Client: The target is a PH domain-containing protein from Bacillota: MGYPKFDTPEEEVKRWLNHIALICVSEEFQSLKRELESLYVKSNLDNVRITAFQDALYAFLAQEDDEDCRYQSHSC

The starting antibody Fv, numbered sequentially along each chain, is: VH: QVQLQQSGPRLVRPSQTLSLTCAISGDSILSRFLGWSWIRQSPSRGLEWLGRTYYRSSWKDDYAVSVKSRITVNPDTSRNQFTLQLNSVTPEDTALYYCARRGFVPILGGFAFGYWGQGTLVTVSS VL: QSALTQPASVSGSPGQSITISCTGTSSDVGRYNSVSWYQQHPDKAPKVLLYMVSKRASGVSSRFSGSKSGNTASLTISGLQAEDQADYHCSSRANGNKAVFGGGTKLTVL

Computed backbone of the complex, before any changes:
Amino acid sequence: MGYPKFDTPEEEVKRWLNHIALICVSEEFQSLKRELESLYVKSNLDNVRITAFQDALYAFLAQEDDEDCRYQSHSC
Amino acid sequence: QVQLQQSGPRLVRPSQTLSLTCAISGDSILSRFLGWSWIRQSPSRGLEWLGRTYYRSSWKDDYAVSVKSRITVNPDTSRNQFTLQLNSVTPEDTALYYCARRGFVPILGGFAFGYWGQGTLVTVSS
Amino acid sequence: QSALTQPASVSGSPGQSITISCTGTSSDVGRYNSVSWYQQHPDKAPKVLLYMVSKRASGVSSRFSGSKSGNTASLTISGLQAEDQADYHCSSRANGNKAVFGGGTKLTVL
């Protein structure tokens, strides 16, 4: 892993899309999403699958933020 | 439906360990969308978040800087409860202690503390 | 020495609207869309009113509303009633998923 580099706007978008894709195929993410789907079906919500996906991603990214701060702890 | 029931001693001597328990009903301590916190309240400092634990593949703990050297929050999955241990207490640790549940997704509160224990007033004095 | 700044007290008459401010930093209120407000009557635990800046908790009157601009969040109570007399606390998600609280505001209904 080398230095940080400037990303063009297009390179930054591709990096984020790859990051999201890696999250989405992970077993941890899929397990969170399935658990939320079950909860949201019981709550009779509309758009269960989309809402559970968005909320699972929200929870997963929140944990990444927590872990980055705790283990990197320089600017938090 | 969801309830947090606190227990523990109300008087602790200086230099000893303050230990409180929060029993959870209506939820599982293993929920990957919830966090389990201790918060205290005093006239001089108001509400003060002390620390938390939550489970996602492993237990994830974090603590307020002000107490980090003295605090532990321990889950007990067999009893569906979690404890606060605060070592080496002084009279400045006298406060009303709450346990609280924090959600990590919008439907469960979006990082708000939606459920609180009843509170335990702990006095630290000789 | 709270991390978030609230006025110590606010007063209003029945039927009026009042607003309580909560000012933080770019590492909490300004960073996340995760401000919450709590009502606390004497000898009671805090009760959540609002979460995610402006969403009302279940059973909370539409008289309670919230907003945020920059590093400052606001709670507005319209149609003030005697039972609204209580302490009000704000809280925000902070970096590392820590939580920070305001110093609290005592609301008096005259």
């Amino acid at each position: 892993m080398g230095y940080p580099k400037f990303d063009t706007p297009e390179e930054e978008v591709k990096r984020w899309l790859n990051h999201i894709a890696l999250i989405c195929v992970s077993e941890e993410f899929q397990s969170l999403k399935r658990e939320l789907e079950s909860l949201y079906v019981k709550s009779n919500l509309d758009n269960v699958r989309i809402t559970a996906f968005q909320d699972a991603l929200y929870a997963f990214l929140a944990q990444e933020d927590d872990e980055d701060c705790r283990y990197q702890s320089h600017s938090c | 439906q969801v309830q947090l029931q606190q227990s523990g001693p109300r008087l602790v001597r200086p230099s000893q360990t303050l230990s409180l328990t929060c029993a959870i009903s209506g939820d599982s301590i293993l929920s990957r969308f919830l966090g389990w916190s201790w918060i205290r309240q005093s006239p001089s400092r108001g509400l003060e978040w002390l620390g938390r634990t939550y489970y996602r593949s492993s237990w994830k703990d974090d603590y307020a800087v002000s107490v980090k050297s003295r605090i532990t929050v321990n889950p007990d999955t067999s009893r569906n409860q979690f404890t606060l241990q605060l070592n080496s207490v002084t009279p400045e640790d006298t406060a009303l202690y709450y346990c609280a549940r924090r959600g990590f997704v919008p439907i469960l509160g979006g990082f708000a503390f939606g459920y609180w224990g009843q509170g335990t007033l702990v006095t630290v004095s000789s | 020495q709270s991390a978030l700044t609230q006025p110590a007290s606010v007063s209003g008459s029945p039927g009026q609207s009042i607003t309580i401010s909560c000012t933080g930093t770019s590492s909490d209120v300004g960073r996340y869309n995760s401000v919450s407000w709590y009502q606390q009557h004497p000898d009671k635990a805090p009760k959540v009113l609002l979460y995610m800046v402006s969403k009302r908790a279940s059973g909370v009157s539409s008289r309670f509303s919230g907003s945020k601009s920059g590093n400052t969040a606001s709670l507005t109570i319209s149609g003030l009633q005697a039972e609204d007399q209580a302490d009000y606390h704000c809280s925000s998600r902070a970096n590392g998923n820590k939580a920070v609280f305001g110093g609290g505001t005592k609301l008096t209904v005259l």

Consultant: All structures and binding effects here, however believable, are computed rather than measured.

Client: What does VH R52S/R56T do?

Consultant: It is predicted to impair binding severely. In the starting design, VH Arg52 forms a salt bridge with target Asp66, while VH Arg56 pairs with target Glu28 and hydrogen-bonds to Gln63 and the Ala59 backbone. The variant has no reliable placement, possibly because short, neutral side chains cannot serve this acidic patch.

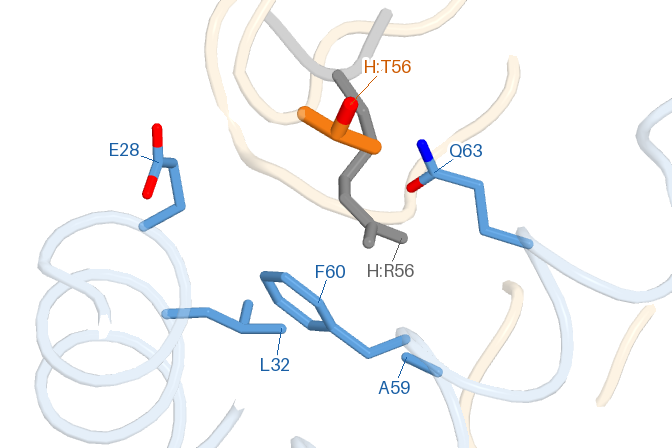
VH R56T near target Glu28, Ala59 and Gln63, with the old side chain gray, the new one orange and target residues blue. Only one of the repeated predictions is pictured each time, with dashes for its possible hydrogen bonds; the description keeps to bonds found in a majority of the models.

Client: And VH I107Y with VL N95R?

Consultant: This variant scores above the start and becomes the incumbent. VH Ile107 packs against target Tyr40; tyrosine also reaches Leu45 and Thr51, and its backbone hydrogen-bonds to Asp55. VL Arg95 merely grazes target Cys69, whereas asparagine rests on Cys76. The broader packing at VH 107 may explain the gain, though neither replacement is isolated.

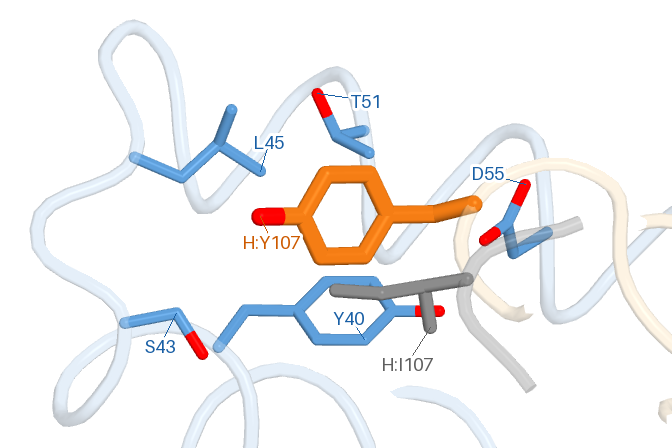
VH I107Y among target Tyr40, Leu45, Thr51 and Asp55.

Client: How about VH P106Y with VL R95V?

Consultant: It is a much poorer predicted binder, with no dependable pose. VH Pro106 lies against target Tyr58, while VL Arg95 hardly meets the target, so I suspect the loss of proline's compact, loop-shaping ring.

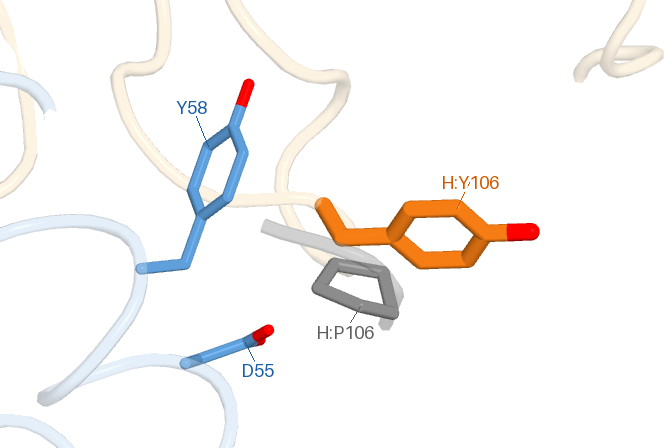
VH P106Y beside target Asp55 and Tyr58.

Client: What about VH L108F alone?

Consultant: The modelled interface improves, and the replacement is kept. Leucine contacts target Tyr40, whereas phenylalanine settles against Leu39. Next door, VH Tyr107 gains a hydrogen bond to target Ser43 and leaves Thr51. The larger ring may fit this hydrophobic stretch of helix better.

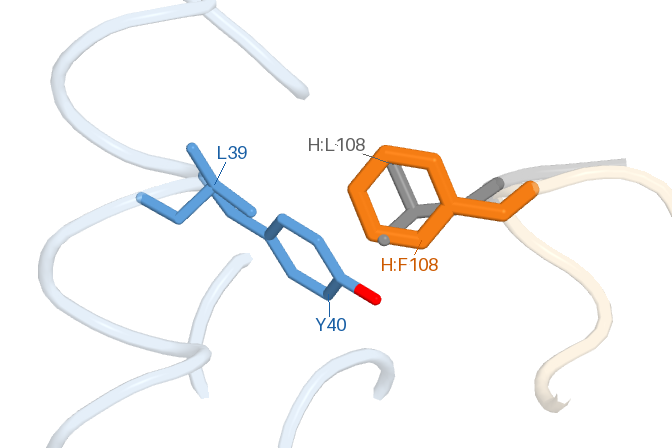
VH L108F next to target Leu39 and Tyr40.

Client: How does VH R52D/Y107Q fare?

Consultant: It is predicted to bind better and takes over as the incumbent. VH Gln107 retains the packing against target Tyr40 and Leu45 and the backbone bond to Asp55, so a ring seems unnecessary there. VH Asp52 makes no lasting contact, giving up arginine's salt bridge to target Asp66 but also its proximity to the positive Arg70. Several hydrogen bonds disappear elsewhere, so the contacts do not fully explain the gain.

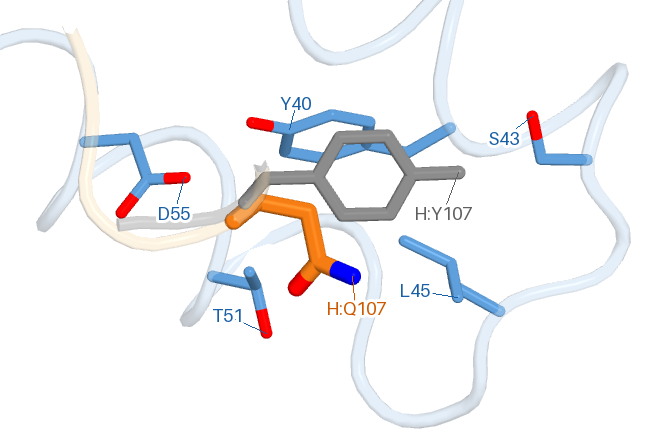
VH Y107Q with target Tyr40, Ser43, Leu45 and Asp55.

Client: What happens with VH V105A/F108V?

Consultant: The variant scores far below the incumbent. VH Val105 sits against target Asp55 and Ala59, and VH Phe108 now against target Tyr40. Shrinking both probably removes needed hydrophobic surface, and no convincing complex emerges.

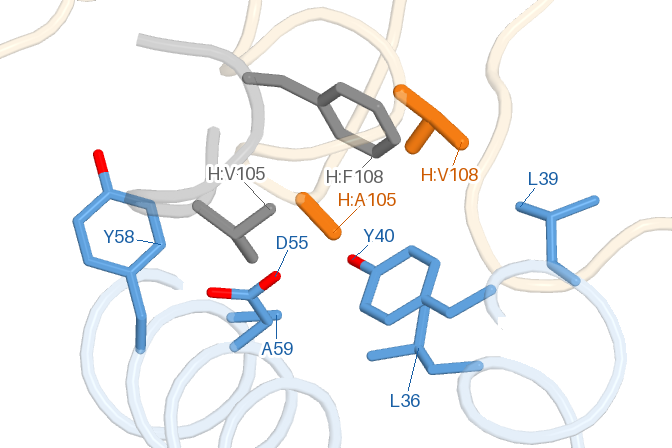
VH V105A/F108V near target Leu39, Tyr40, Asp55 and Ala59.

Client: And VL R95V/K98M?

Consultant: Predicted binding is essentially unchanged, so the incumbent stays. VL Val95 touches target Cys69 as arginine does, while VL Met98 loses lysine's packing and hydrogen bond with target Cys76. Neither positive charge appears essential.

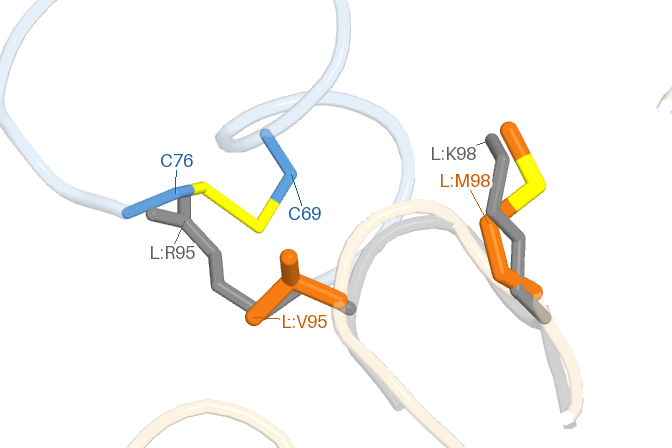
VL R95V/K98M beside target Cys69 and Cys76.

Client: What does VH F33N/G110V give?

Consultant: A far poorer predicted binder, which cannot be placed with any certainty. VH Phe33 covers target Leu32, Glu35, Leu36 and Ala59, a largely nonpolar patch that presumably suits asparagine badly. VH Gly110 just brushes target Tyr58, where valine could crowd the loop. Either replacement may be responsible.

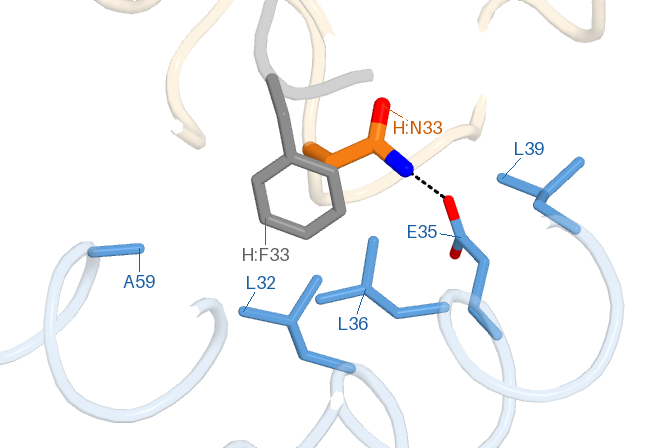
VH F33N among target Leu32, Glu35, Leu36 and Ala59.

Client: How about VH D52R/F104L?

Consultant: This pair is predicted to improve binding and is carried forward. Restored VH Arg52 pairs with target Asp66 again, despite nearby Arg70. Hydrogen bonds also form from VH Tyr54 to target Asp66 and from VH Arg32 to target Ser31. VH Leu104, like phenylalanine, only skims target Tyr58, and now Ala59 too. The recovered polar contacts may help, but the replacements' effects cannot be separated.

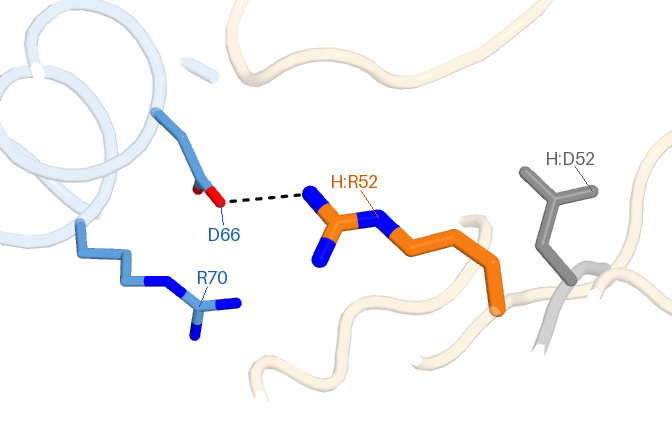
VH D52R near target Asp66 and Arg70.

Client: What about VH P106I by itself?

Consultant: The modelled interface deteriorates sharply. Isoleucine preserves the contact with target Tyr58 and even adds a backbone hydrogen bond to Asp55, though VH Arg56 and Val105 both lose their packing against target Ala59. These shifts hardly explain so large a drop; proline's rigidity may be what holds CDR-H3 in shape.

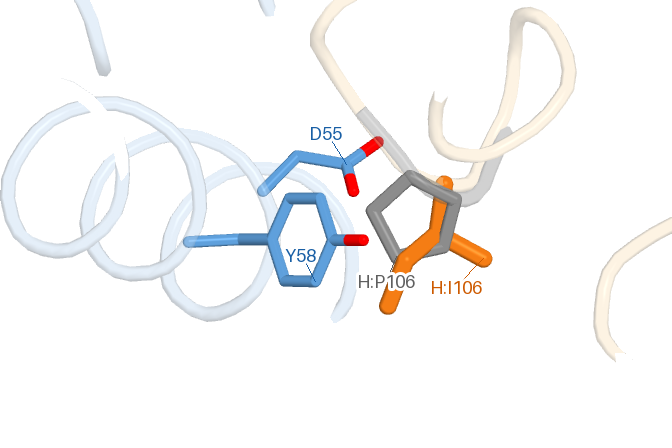
VH P106I with target Asp55 and Tyr58.

Client: And VH Y54W with VL N97Y?

Consultant: It scores about level with the incumbent and is not adopted. VH Trp54 loses tyrosine's hydrogen bond to target Asp66, and the VH Arg52 salt bridge goes too. VL Tyr97 exchanges asparagine's bond to the target Ala62 backbone for one to the Gln63 backbone, and leans on Ala62 and Asp66. Gains and losses plausibly cancel.

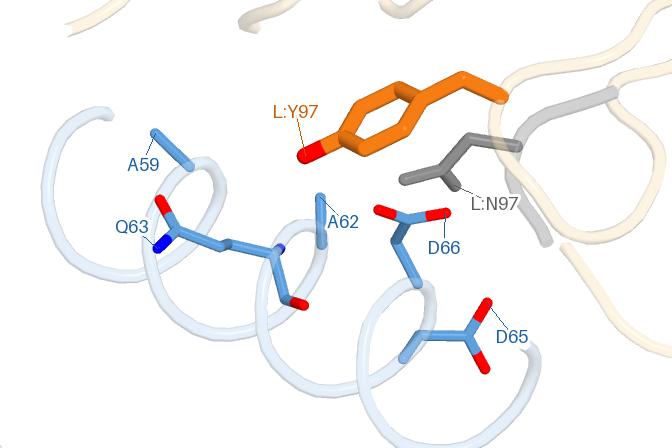
VL N97Y beside target Ala62, Gln63 and Asp66.

Client: How does VH P106I/Q107V do?

Consultant: It is predicted to bind much worse, with no trustworthy pose. P106I alone is already very costly, so I cannot tell whether valine could maintain the contacts VH Gln107 makes with target Tyr40, Leu45 and Asp55.

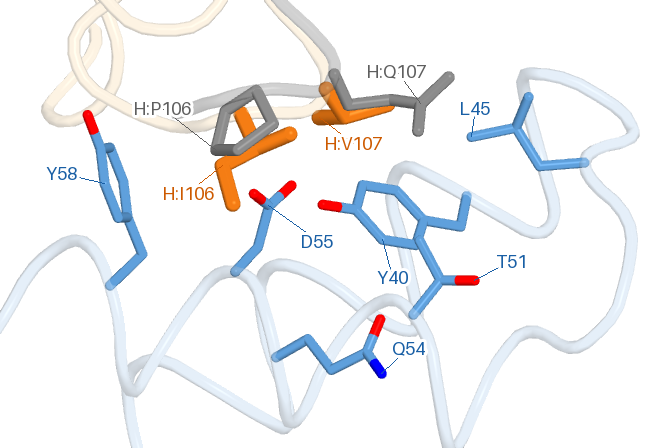
VH P106I/Q107V near target Tyr40, Leu45, Asp55 and Tyr58.

Client: What comes of VH F108S/G110Y?

Consultant: The modelled interface deteriorates greatly. VH Ser108 loses phenylalanine's light contact with target Leu36, Leu39 and Tyr40. VH Tyr110 presses against target Tyr58 and Ala62, where glycine scarcely reaches Tyr58. Meanwhile VH Phe33 parts from target Leu32, and VH Arg52 from target Asp66. The added bulk may shift the binder, although the polar serine could also be to blame.

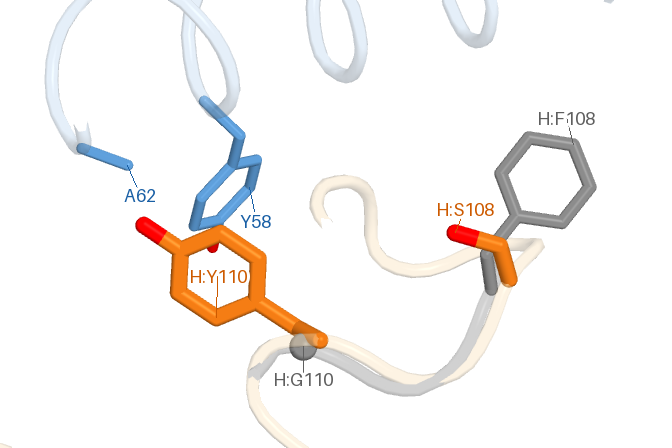
VH F108S/G110Y with target Tyr58 and Ala62, the old binder laid onto the new pose.

Client: And VH F33R/R52Y?

Consultant: This variant scores below the incumbent. VH Arg33 gains a salt bridge to target Glu35 and still lies along Leu36 and Leu39, but lacks phenylalanine's contact with Leu32. VH Tyr52 finds no stable partner, forfeiting the pairing with target Asp66. The new salt bridge apparently does not cover the losses.

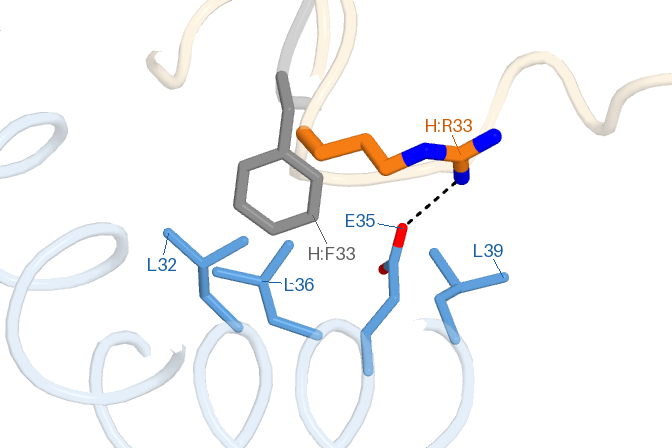
VH F33R among target Leu32, Glu35, Leu36 and Leu39.

Client: What about VH R32L with VL R95N?

Consultant: It is predicted to impair binding heavily, leaving the pose uncertain. VH Arg32 hydrogen-bonds to target Ser31, rests on Leu32 and pairs with Glu35; leucine's side chain cannot supply those polar contacts. VL Asn95 simply restores the starting residue, so R32L is the likelier cause, though it is not isolated.

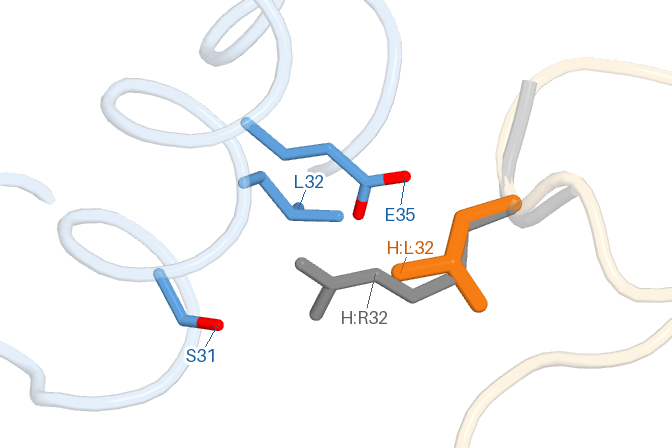
VH R32L near target Ser31, Leu32 and Glu35, the variant laid onto the incumbent's pose.

Client: Which design ranks highest overall?

Consultant: The one carrying VH F104L/I107Q/L108F and VL N95R. It is predicted to bind far better than the start, and its interface is modelled with confidence: VH: QVQLQQSGPRLVRPSQTLSLTCAISGDSILSRFLGWSWIRQSPSRGLEWLGRTYYRSSWKDDYAVSVKSRITVNPDTSRNQFTLQLNSVTPEDTALYYCARRGLVPQFGGFAFGYWGQGTLVTVSS VL: QSALTQPASVSGSPGQSITISCTGTSSDVGRYNSVSWYQQHPDKAPKVLLYMVSKRASGVSSRFSGSKSGNTASLTISGLQAEDQADYHCSSRARGNKAVFGGGTKLTVL

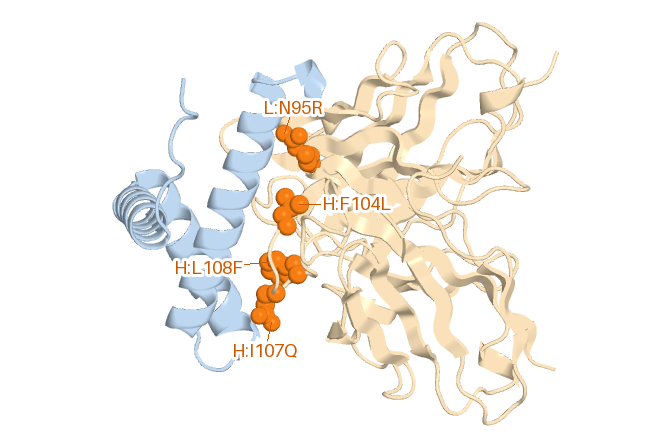
The final complex, with the target pale blue, the binder pale orange and side chains that differ from the start as orange spheres.

Client: So what does this target want from a binder?

Consultant: The predictions favor nonpolar packing along its helices, supported by charged and polar partners. VH Phe33 covers target Leu32, Leu36 and Leu39, while VH Val105, Pro106 and Phe111 cover the stretch from target Asp55 to Ala62. VH 107 suits a side chain that reaches target Tyr40 and Leu45, as glutamine and tyrosine do, and phenylalanine is preferred to leucine at VH 108.

Around that core, they favor VH Arg32 for target Glu35, VH Lys60 for target Glu67, VL Arg93 for target Asp65 and VH Arg56 for target Gln63. VH Arg52 and Tyr54 serve target Asp66, though both can be replaced in some combinations, as can VL 95, 97 and 98.

They argue most directly against replacing VH Pro106. On the less certain evidence of paired replacements, they also discourage removing the arginines at VH 32 and 56, shrinking VH 33, 105 or 108, and adding bulk at VH Gly110.